Researcher: How does a nanobody grip a site where lysines and arginines lie among exposed hydrophobic side chains? The target is VC_2264, a UPF0325 protein from Vibrio cholerae serotype O1.

Target: MFPHLVGLGINEPTQIERYSLRQEAHKDVLKIYFKKQKGELFAKSVKFKYPRQIKNVLVDSGSHQYKEVTEINRNLTLVIDELNKITKPEVMGEVDVKQKILNDLRHLEKVVASKIAEIEADLQKLN

Starting nanobody, numbered sequentially along the chain: QVQLVETGGGLVQTGGSLRLSCKASGRDFDDYDMGWFRQAPGKERDFVAKIDDDGITTTYADSVKGRFTISRDNASNMVYLLMNNLKPEDTAVYYCAARPILQLYSPYSDGNDYWGQGTQVTVSS

Backbone model:
């Protein structure tokens, strides 16, 4: 049913509760969390690191110019597709999408405010 | 294998603050999820806070949300628990805990949790 997860050594994919994906330097780090068993104080997890692939992509065919880009590992994308089938049994409704967008904007606002405070502090050092 | 040592416990008045520290020694600290648990006399060990290996993803027990902050410093192999607005019900032995993040087919994938010896926190009225 889930050949790419089984290929990673995960023999009971139905025991997966959630996953996270983050970027570290030039790697994507996939972390898979399993359902907590009775008596456990921590849920078990497993981590996989995938180097990104480097490609040269034509950006102007008239001048034959190429740009080096990094791409997500194809095996990782296949694994993520299987994980999404396990962990996301329902498609997000329109209200849920609006709330996620709003939450992302609020997060971005915090990041911008933090950067502004950093810049203001640096400017005070110049006076 | 990792060894954990907690410090920073003590006696504090209601409404006060303490910062607990946990020094980890041994194998790659960044391959562990870290947590704080507590045990009051005659009770089972309760979850307090958890921080993932990324140093960002945190989870708190409802009873401590907004008052406690977990953090970690992977460069110094330290985990911290900042406890503000302490209440008498926070009185317990606090334990630092580490769970290895498994790497399948690794010889180090034993799945055992590691625990410190604990530090006493007492909150007086």
């Amino acid at each position: 049913m889930f050949p790419h997860l089984v290929g990673l050594g995960i023999n009971e994919p139905t025991q997966i509760e959630r996953y996270s994906l983050r970027q570290e330097a030039h790697k994507d780090v996939l972390k898979i969390y399993f359902k907590k068993q009775k008596g456990e104080l921590f849920a078990k997890s497993v981590k996989f690191k995938y180097p990104r692939q480097i490609k040269n992509v034509l950006v102007d065919s008239g001048s034959h110019q190429y740009k080096e880009v990094t791409e997500i590992n194809r095996n990782l994308t296949l694994v993520i597709d299987e994980l999404n089938k396990i962990t996301k049994p329902e498609v997000m409704g329109e209200v849920d999408v609006k709330q996620k967008i709003l939450n992302d904007l609020r997060h971005l606002e915090k990041v911008v405010a933090s950067k502004i405070a950093e810049i203001e502090a640096d400017l005070q050092k110049l006076n | 294998q990792v060894q954990l040592v907690e410090t920073g416990g003590g006696l504090v008045q209601t409404g006060g603050s303490l910062r607990l520290s946990c020094k980890a020694s041994g194998r790659d600290f960044d391959d562990y999820d870290m947590g704080w648990f507590r045990q009051a006399p005659g009770k089972e060990r309760d979850f307090v806070a958890k921080i993932d290996d990324d140093g960002i993803t945190t989870t708190y027990a409802d009873s401590v949300k907004g008052r406690f902050t977990i953090s970690r410093d992977n460069a110094s192999n330290m985990v911290y628990l900042l406890m503000n607005n302490l209440k008498p019900e926070d009185t317990a032995v606090y334990y630092c805990a580490a769970r290895p993040i498994l790497q399948l087919y690794s010889p180090y994938s034993d799945g055992n949790d590691y625990w410190g010896q604990g530090t006493q926190v007492t909150v007086s009225s």

Modeller: It has to complement the charges while covering the greasy patches. Initially, aspartates in CDR1 and CDR2 face the target's R22, K31 and K47, while CDR3 follows the strand from S45 to F48. Framework and loop residues surround the target's L41 and F42. Every structure and outcome here is computed, with effects judged from a predicted interface and nothing measured at the bench. Each candidate is compared with the template, the best design so far.

Researcher: What does D53E+D54T do in CDR2?

Modeller: Predicted binding is much weaker. In the template, D53 forms salt bridges with the target's R22, K31 and K47, and D54 rests against R22. The candidate has no reliable placement. Glutamate keeps the charge, so reach may matter, though D54T could equally be responsible.

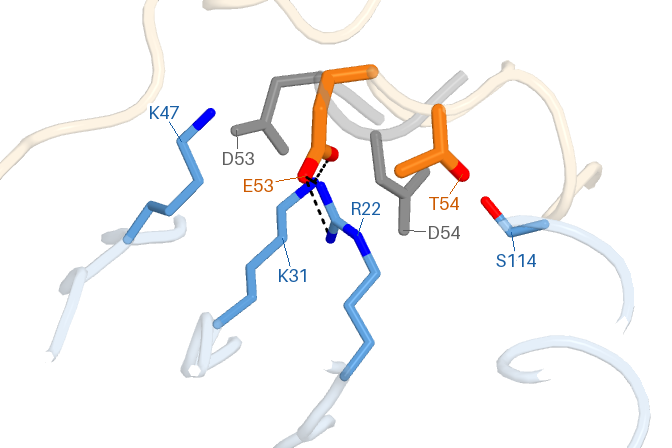
D53E+D54T near the target's R22, K31 and K47, with old side chains gray, new ones orange and target residues blue. These views use one predicted model apiece and draw its polar contacts as dashes; the text follows the consensus of the predictions, so the two can differ.

Researcher: And D33E+D54S?

Modeller: This pair is predicted to diminish binding sharply. D33, in CDR1, pairs with the target's K31 in the template, but the candidate cannot be positioned with confidence. Again an aspartate lengthens while D54 changes, so the effects are inseparable.

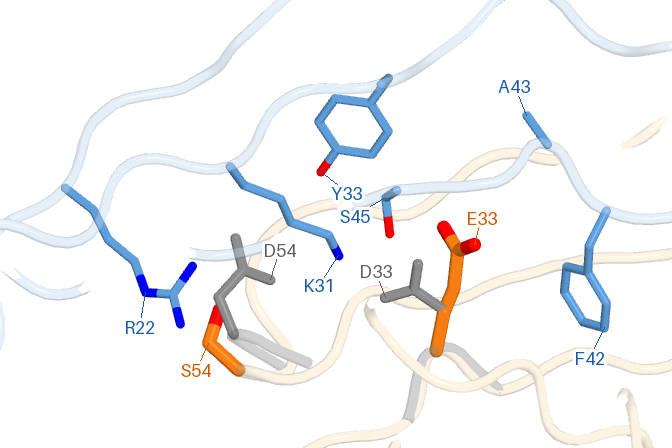
D33E+D54S with the target's R22, K31 and Y33.

Researcher: What about I101V+G111V in CDR3?

Modeller: Predicted binding is stronger, and this becomes the template. V101 keeps isoleucine's contacts with the target's K31, V46 and K47 and adds S45, perhaps because a smaller side chain sits closer to the strand. Position 111 has no consistent contact before or after, and D53 loses its bridge to R22. Neither substitution can be credited alone.

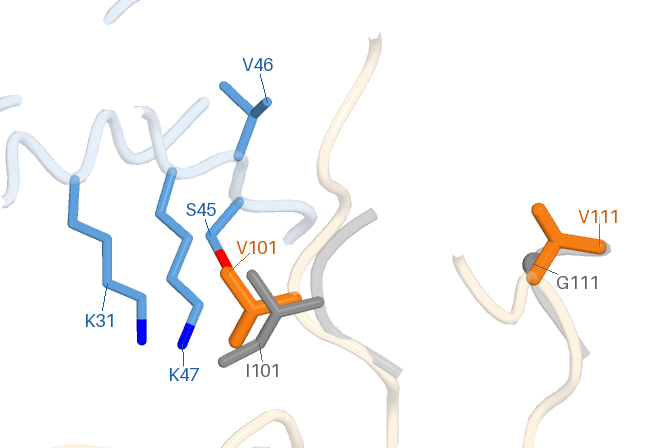
I101V+G111V with the target's K31, S45, V46 and K47.

Researcher: How does D52V+Y105E fare?

Modeller: It is predicted to diminish binding. Valine only grazes the target's K31 and Y33, where D52 makes a salt bridge and a hydrogen bond. In CDR3, glutamate loses Y105's packing against the target's L8 and its hydrogen bonding to the G7 and L8 backbone. The pose moves, and a new bridge from the binder's R99 to E40 apparently cannot compensate.

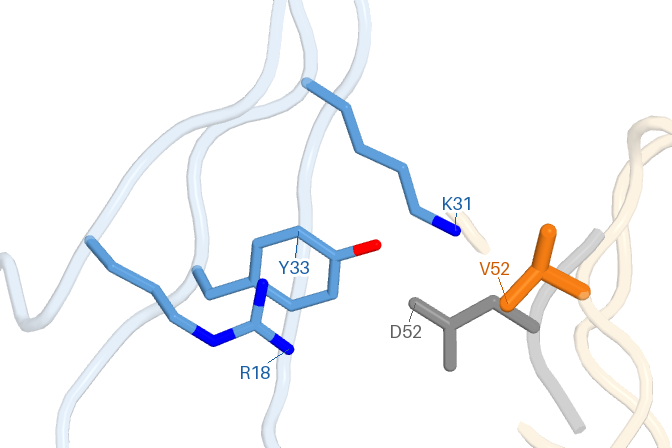
D52V with the target's R18, K31 and Y33.

Researcher: What happens with D53I+I56L?

Modeller: Predicted binding is far weaker, with no dependable pose. Isoleucine cannot supply D53's salt bridges to the target's K31 and K47. That seems the likelier cause, since I56 in CDR2 only brushes the target's K100.

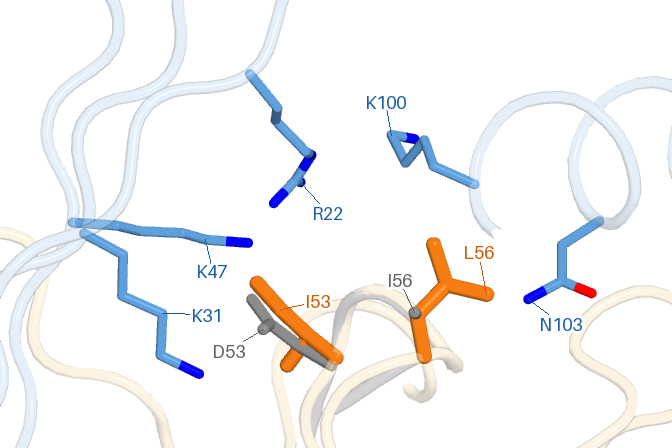
D53I+I56L with the target's K31, K47 and K100.

Researcher: And A98I+Y105K, both in CDR3?

Modeller: Here predicted binding is weaker and the pose shifts. Position 98 hardly reaches the target's F42 with either side chain, while lysine loses tyrosine's hold on G7 and L8. Both charges have now been tried at 105, suggesting that the ring matters, although neither substitution is isolated.

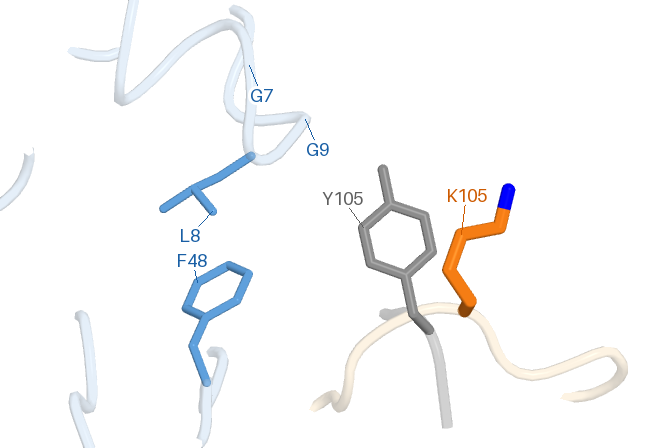
Y105K with the target's G7, L8, G9 and F48.

Researcher: What comes of R99E+L104Q in the same loop?

Modeller: The combination is predicted to diminish binding. E99 gains a salt bridge with the target's K44 but loses arginine's hydrogen bond to the F42 backbone. Q104 stays against the target's F48 and hydrogen-bonds to the backbone of K47 and K49, giving up leucine's contacts with G9 and V46. The new polar contacts may not repay those losses.

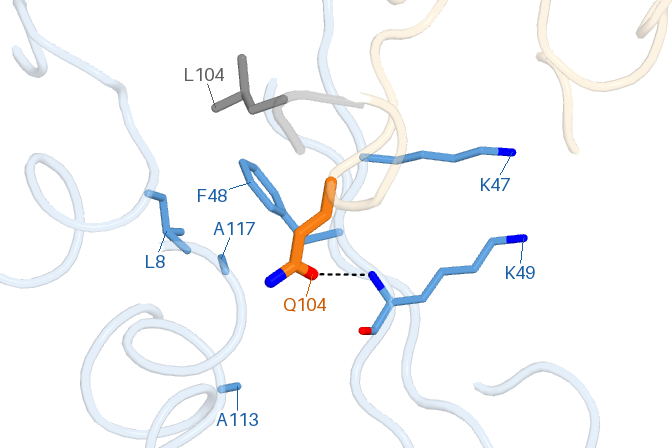
L104Q with the target's K47, F48 and K49.

Researcher: How about G35M+K50W?

Modeller: Weaker binding is predicted. M35 in CDR1 presses against the target's F42, which glycine scarcely reaches, and W50 in CDR2 touches it as lysine does. But the pose shifts: framework F37 loses the target's L41 and F42, and D52 loses its hydrogen bond to Y33. Despite new contacts elsewhere, the added bulk probably crowds this pocket.

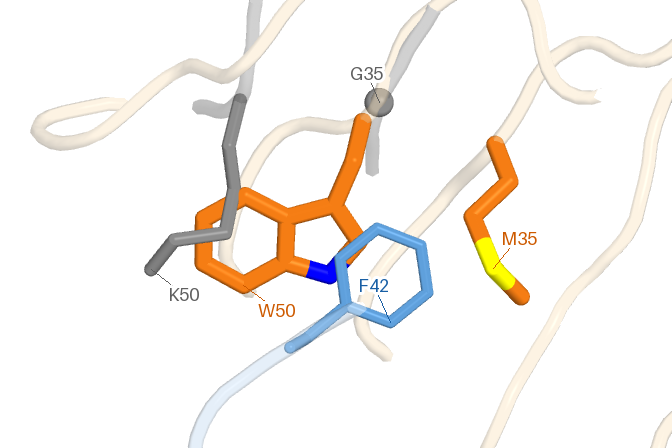
G35M+K50W with the target's F42.

Researcher: And Q103Y alone?

Modeller: It is predicted to diminish binding. Both side chains lie against the target's K47 from CDR3, so the contacts do not explain the difference.

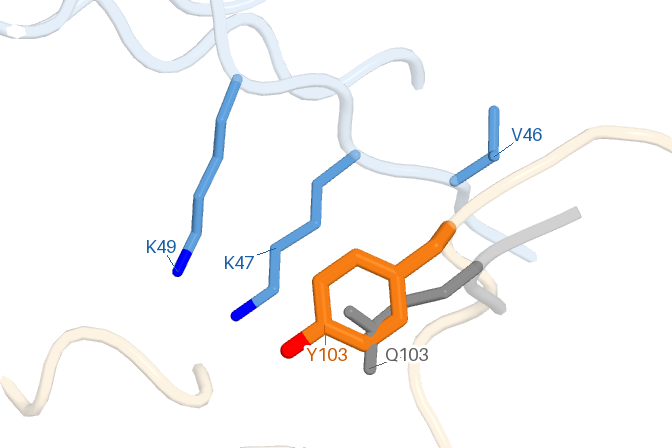
Q103Y with the target's V46, K47 and K49.

Researcher: What does D33L+I56V give?

Modeller: Much weaker predicted binding, and no trustworthy placement. Leucine cannot replace D33's salt bridge to the target's K31, whereas I56 is peripheral. Together with the D33E candidate, this suggests that both charge and length matter at 33.

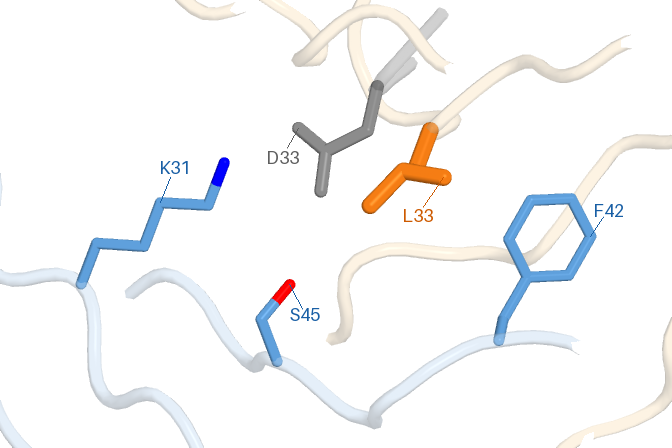
D33L with the target's K31, F42 and S45.

Researcher: What about D54E+Y105R?

Modeller: This is predicted to diminish binding greatly, leaving the pose unresolved. It alters D54 beside the target's R22 and removes the tyrosine against L8. Every candidate changing D54 has fared this poorly, but always with a second substitution.

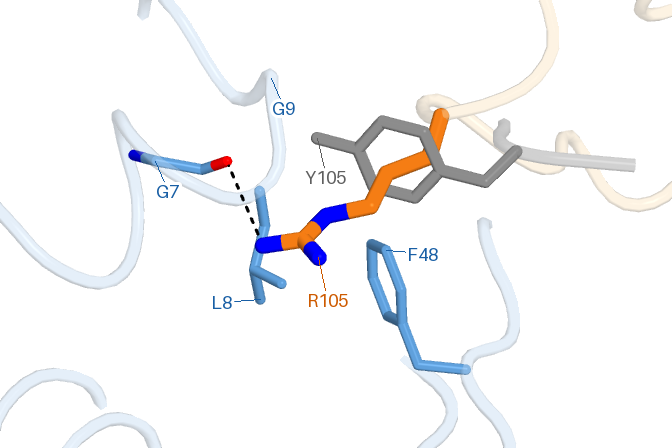
Y105R with the target's G7, L8, G9 and F48.

Researcher: And D53K by itself?

Modeller: Predicted binding is far weaker, with no convincing pose. Lysine puts positive charge where aspartate bridges the target's K31 and K47, presumably repelling them. This isolates position 53 and, with the glutamate and isoleucine candidates, points to a need for a short acid.

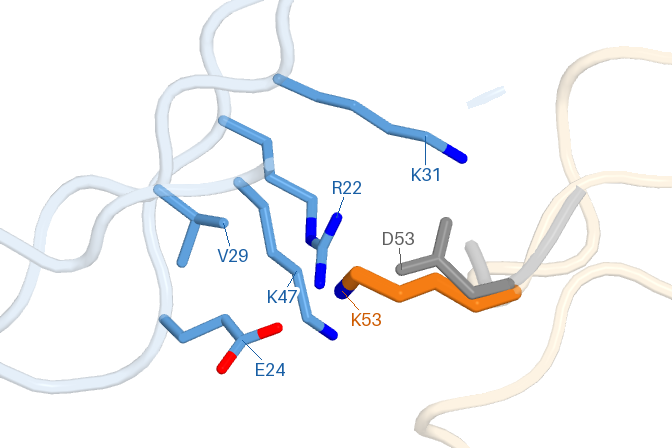
D53K with the target's R22, K31 and K47.

Researcher: What does P107L do in CDR3?

Modeller: It is predicted to boost binding and joins the template. Proline has no lasting contact, whereas leucine nestles against the target's I10, F34 and V46 and makes a backbone hydrogen bond to K44. Covering that hydrophobic patch plausibly explains the gain. The binder's R99 also picks up the target's E40, while K50 leaves F42 and L104 leaves V46.

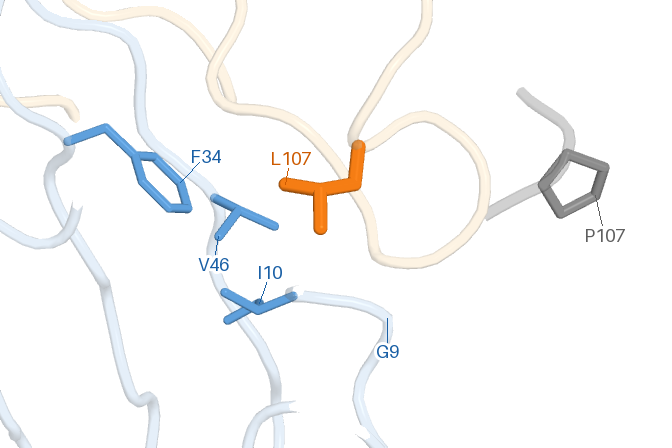
P107L with the target's G9, I10, F34 and V46.

Researcher: And L104P+Y108G nearby?

Modeller: Predicted binding is stronger, so both are carried forward. P104 keeps the target's F48 but lets go of L8, and glycine gives up Y108's backbone hydrogen bonding to the target's G9 and N11. The binder's K50 regains F42. These mostly lost contacts do not explain the gain, though a stiff proline and a flexible glycine might help the loop settle.

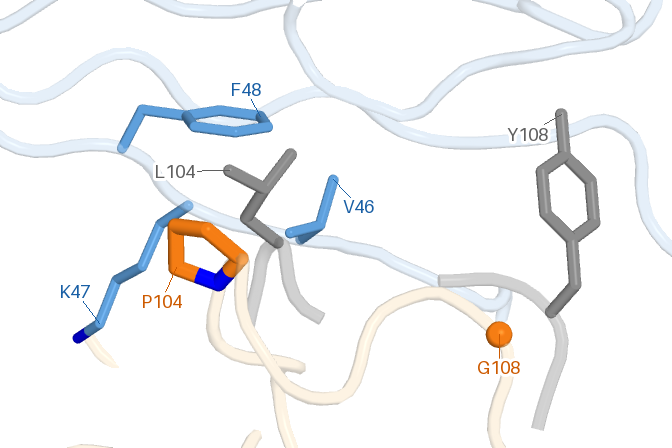
L104P+Y108G with the target's V46, K47 and F48.

Researcher: What about K50L+D52S?

Modeller: Predicted binding is essentially unchanged, and the template stays. Leucine keeps contact with the target's F42 and removes a positive charge near its K36. Serine loses D52's bonds to the target's K31 and Y33. Relief from repulsion may offset that loss, or D52 may simply be dispensable.

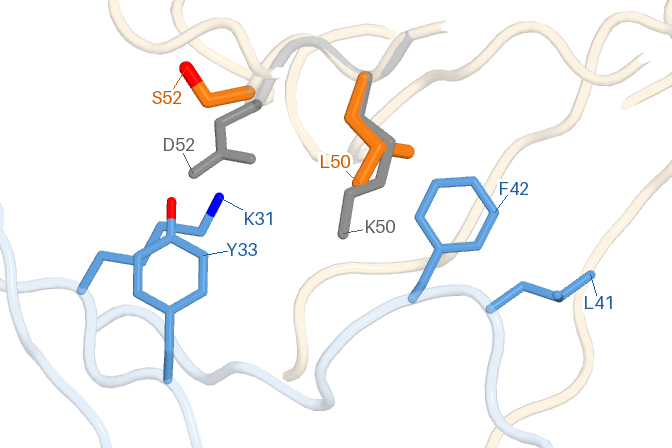
K50L+D52S with the target's K31, Y33, L41 and F42.

Researcher: Which design is best overall?

Modeller: The one carrying I101V+L104P+P107L+Y108G+G111V. Its predicted binding is much stronger than the starting nanobody's, with moderate confidence in the interface.

Final nanobody: QVQLVETGGGLVQTGGSLRLSCKASGRDFDDYDMGWFRQAPGKERDFVAKIDDDGITTTYADSVKGRFTISRDNASNMVYLLMNNLKPEDTAVYYCAARPVLQPYSLGSDVNDYWGQGTQVTVSS

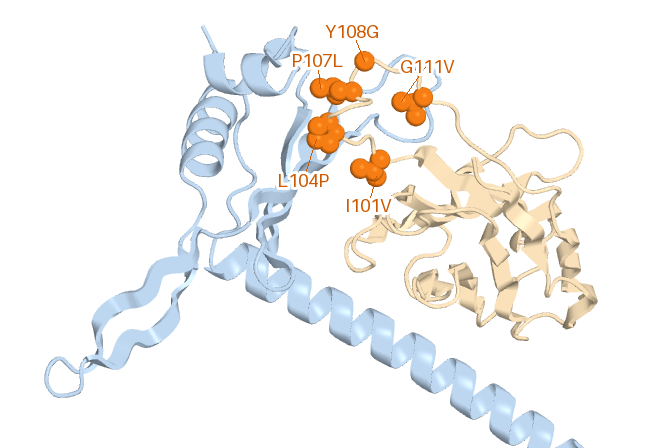
The final complex, with the target pale blue, the binder pale orange and side chains differing from the start as orange spheres.

Researcher: So what does this target want from a binder?

Modeller: The predictions favor short acids facing its K31 and K47, most clearly the binder's D53 and probably D33. D54 is worth keeping, though it is never changed alone, while D52 looks more negotiable.

They also favor a CDR3 that hydrogen-bonds along the target's strand through L102's backbone, with compact V101 beside it and leucine at 107 covering the target's I10, F34 and V46. The binder's F37, A97, R99 and W115 enclose the target's L41 and F42.

The substitutions to avoid are positive charge at 53, tyrosine at 103 and, on evidence from pairs, longer or hydrophobic replacements at 33 and 53, charged residues at 105, and added bulk at 35 and 50 together.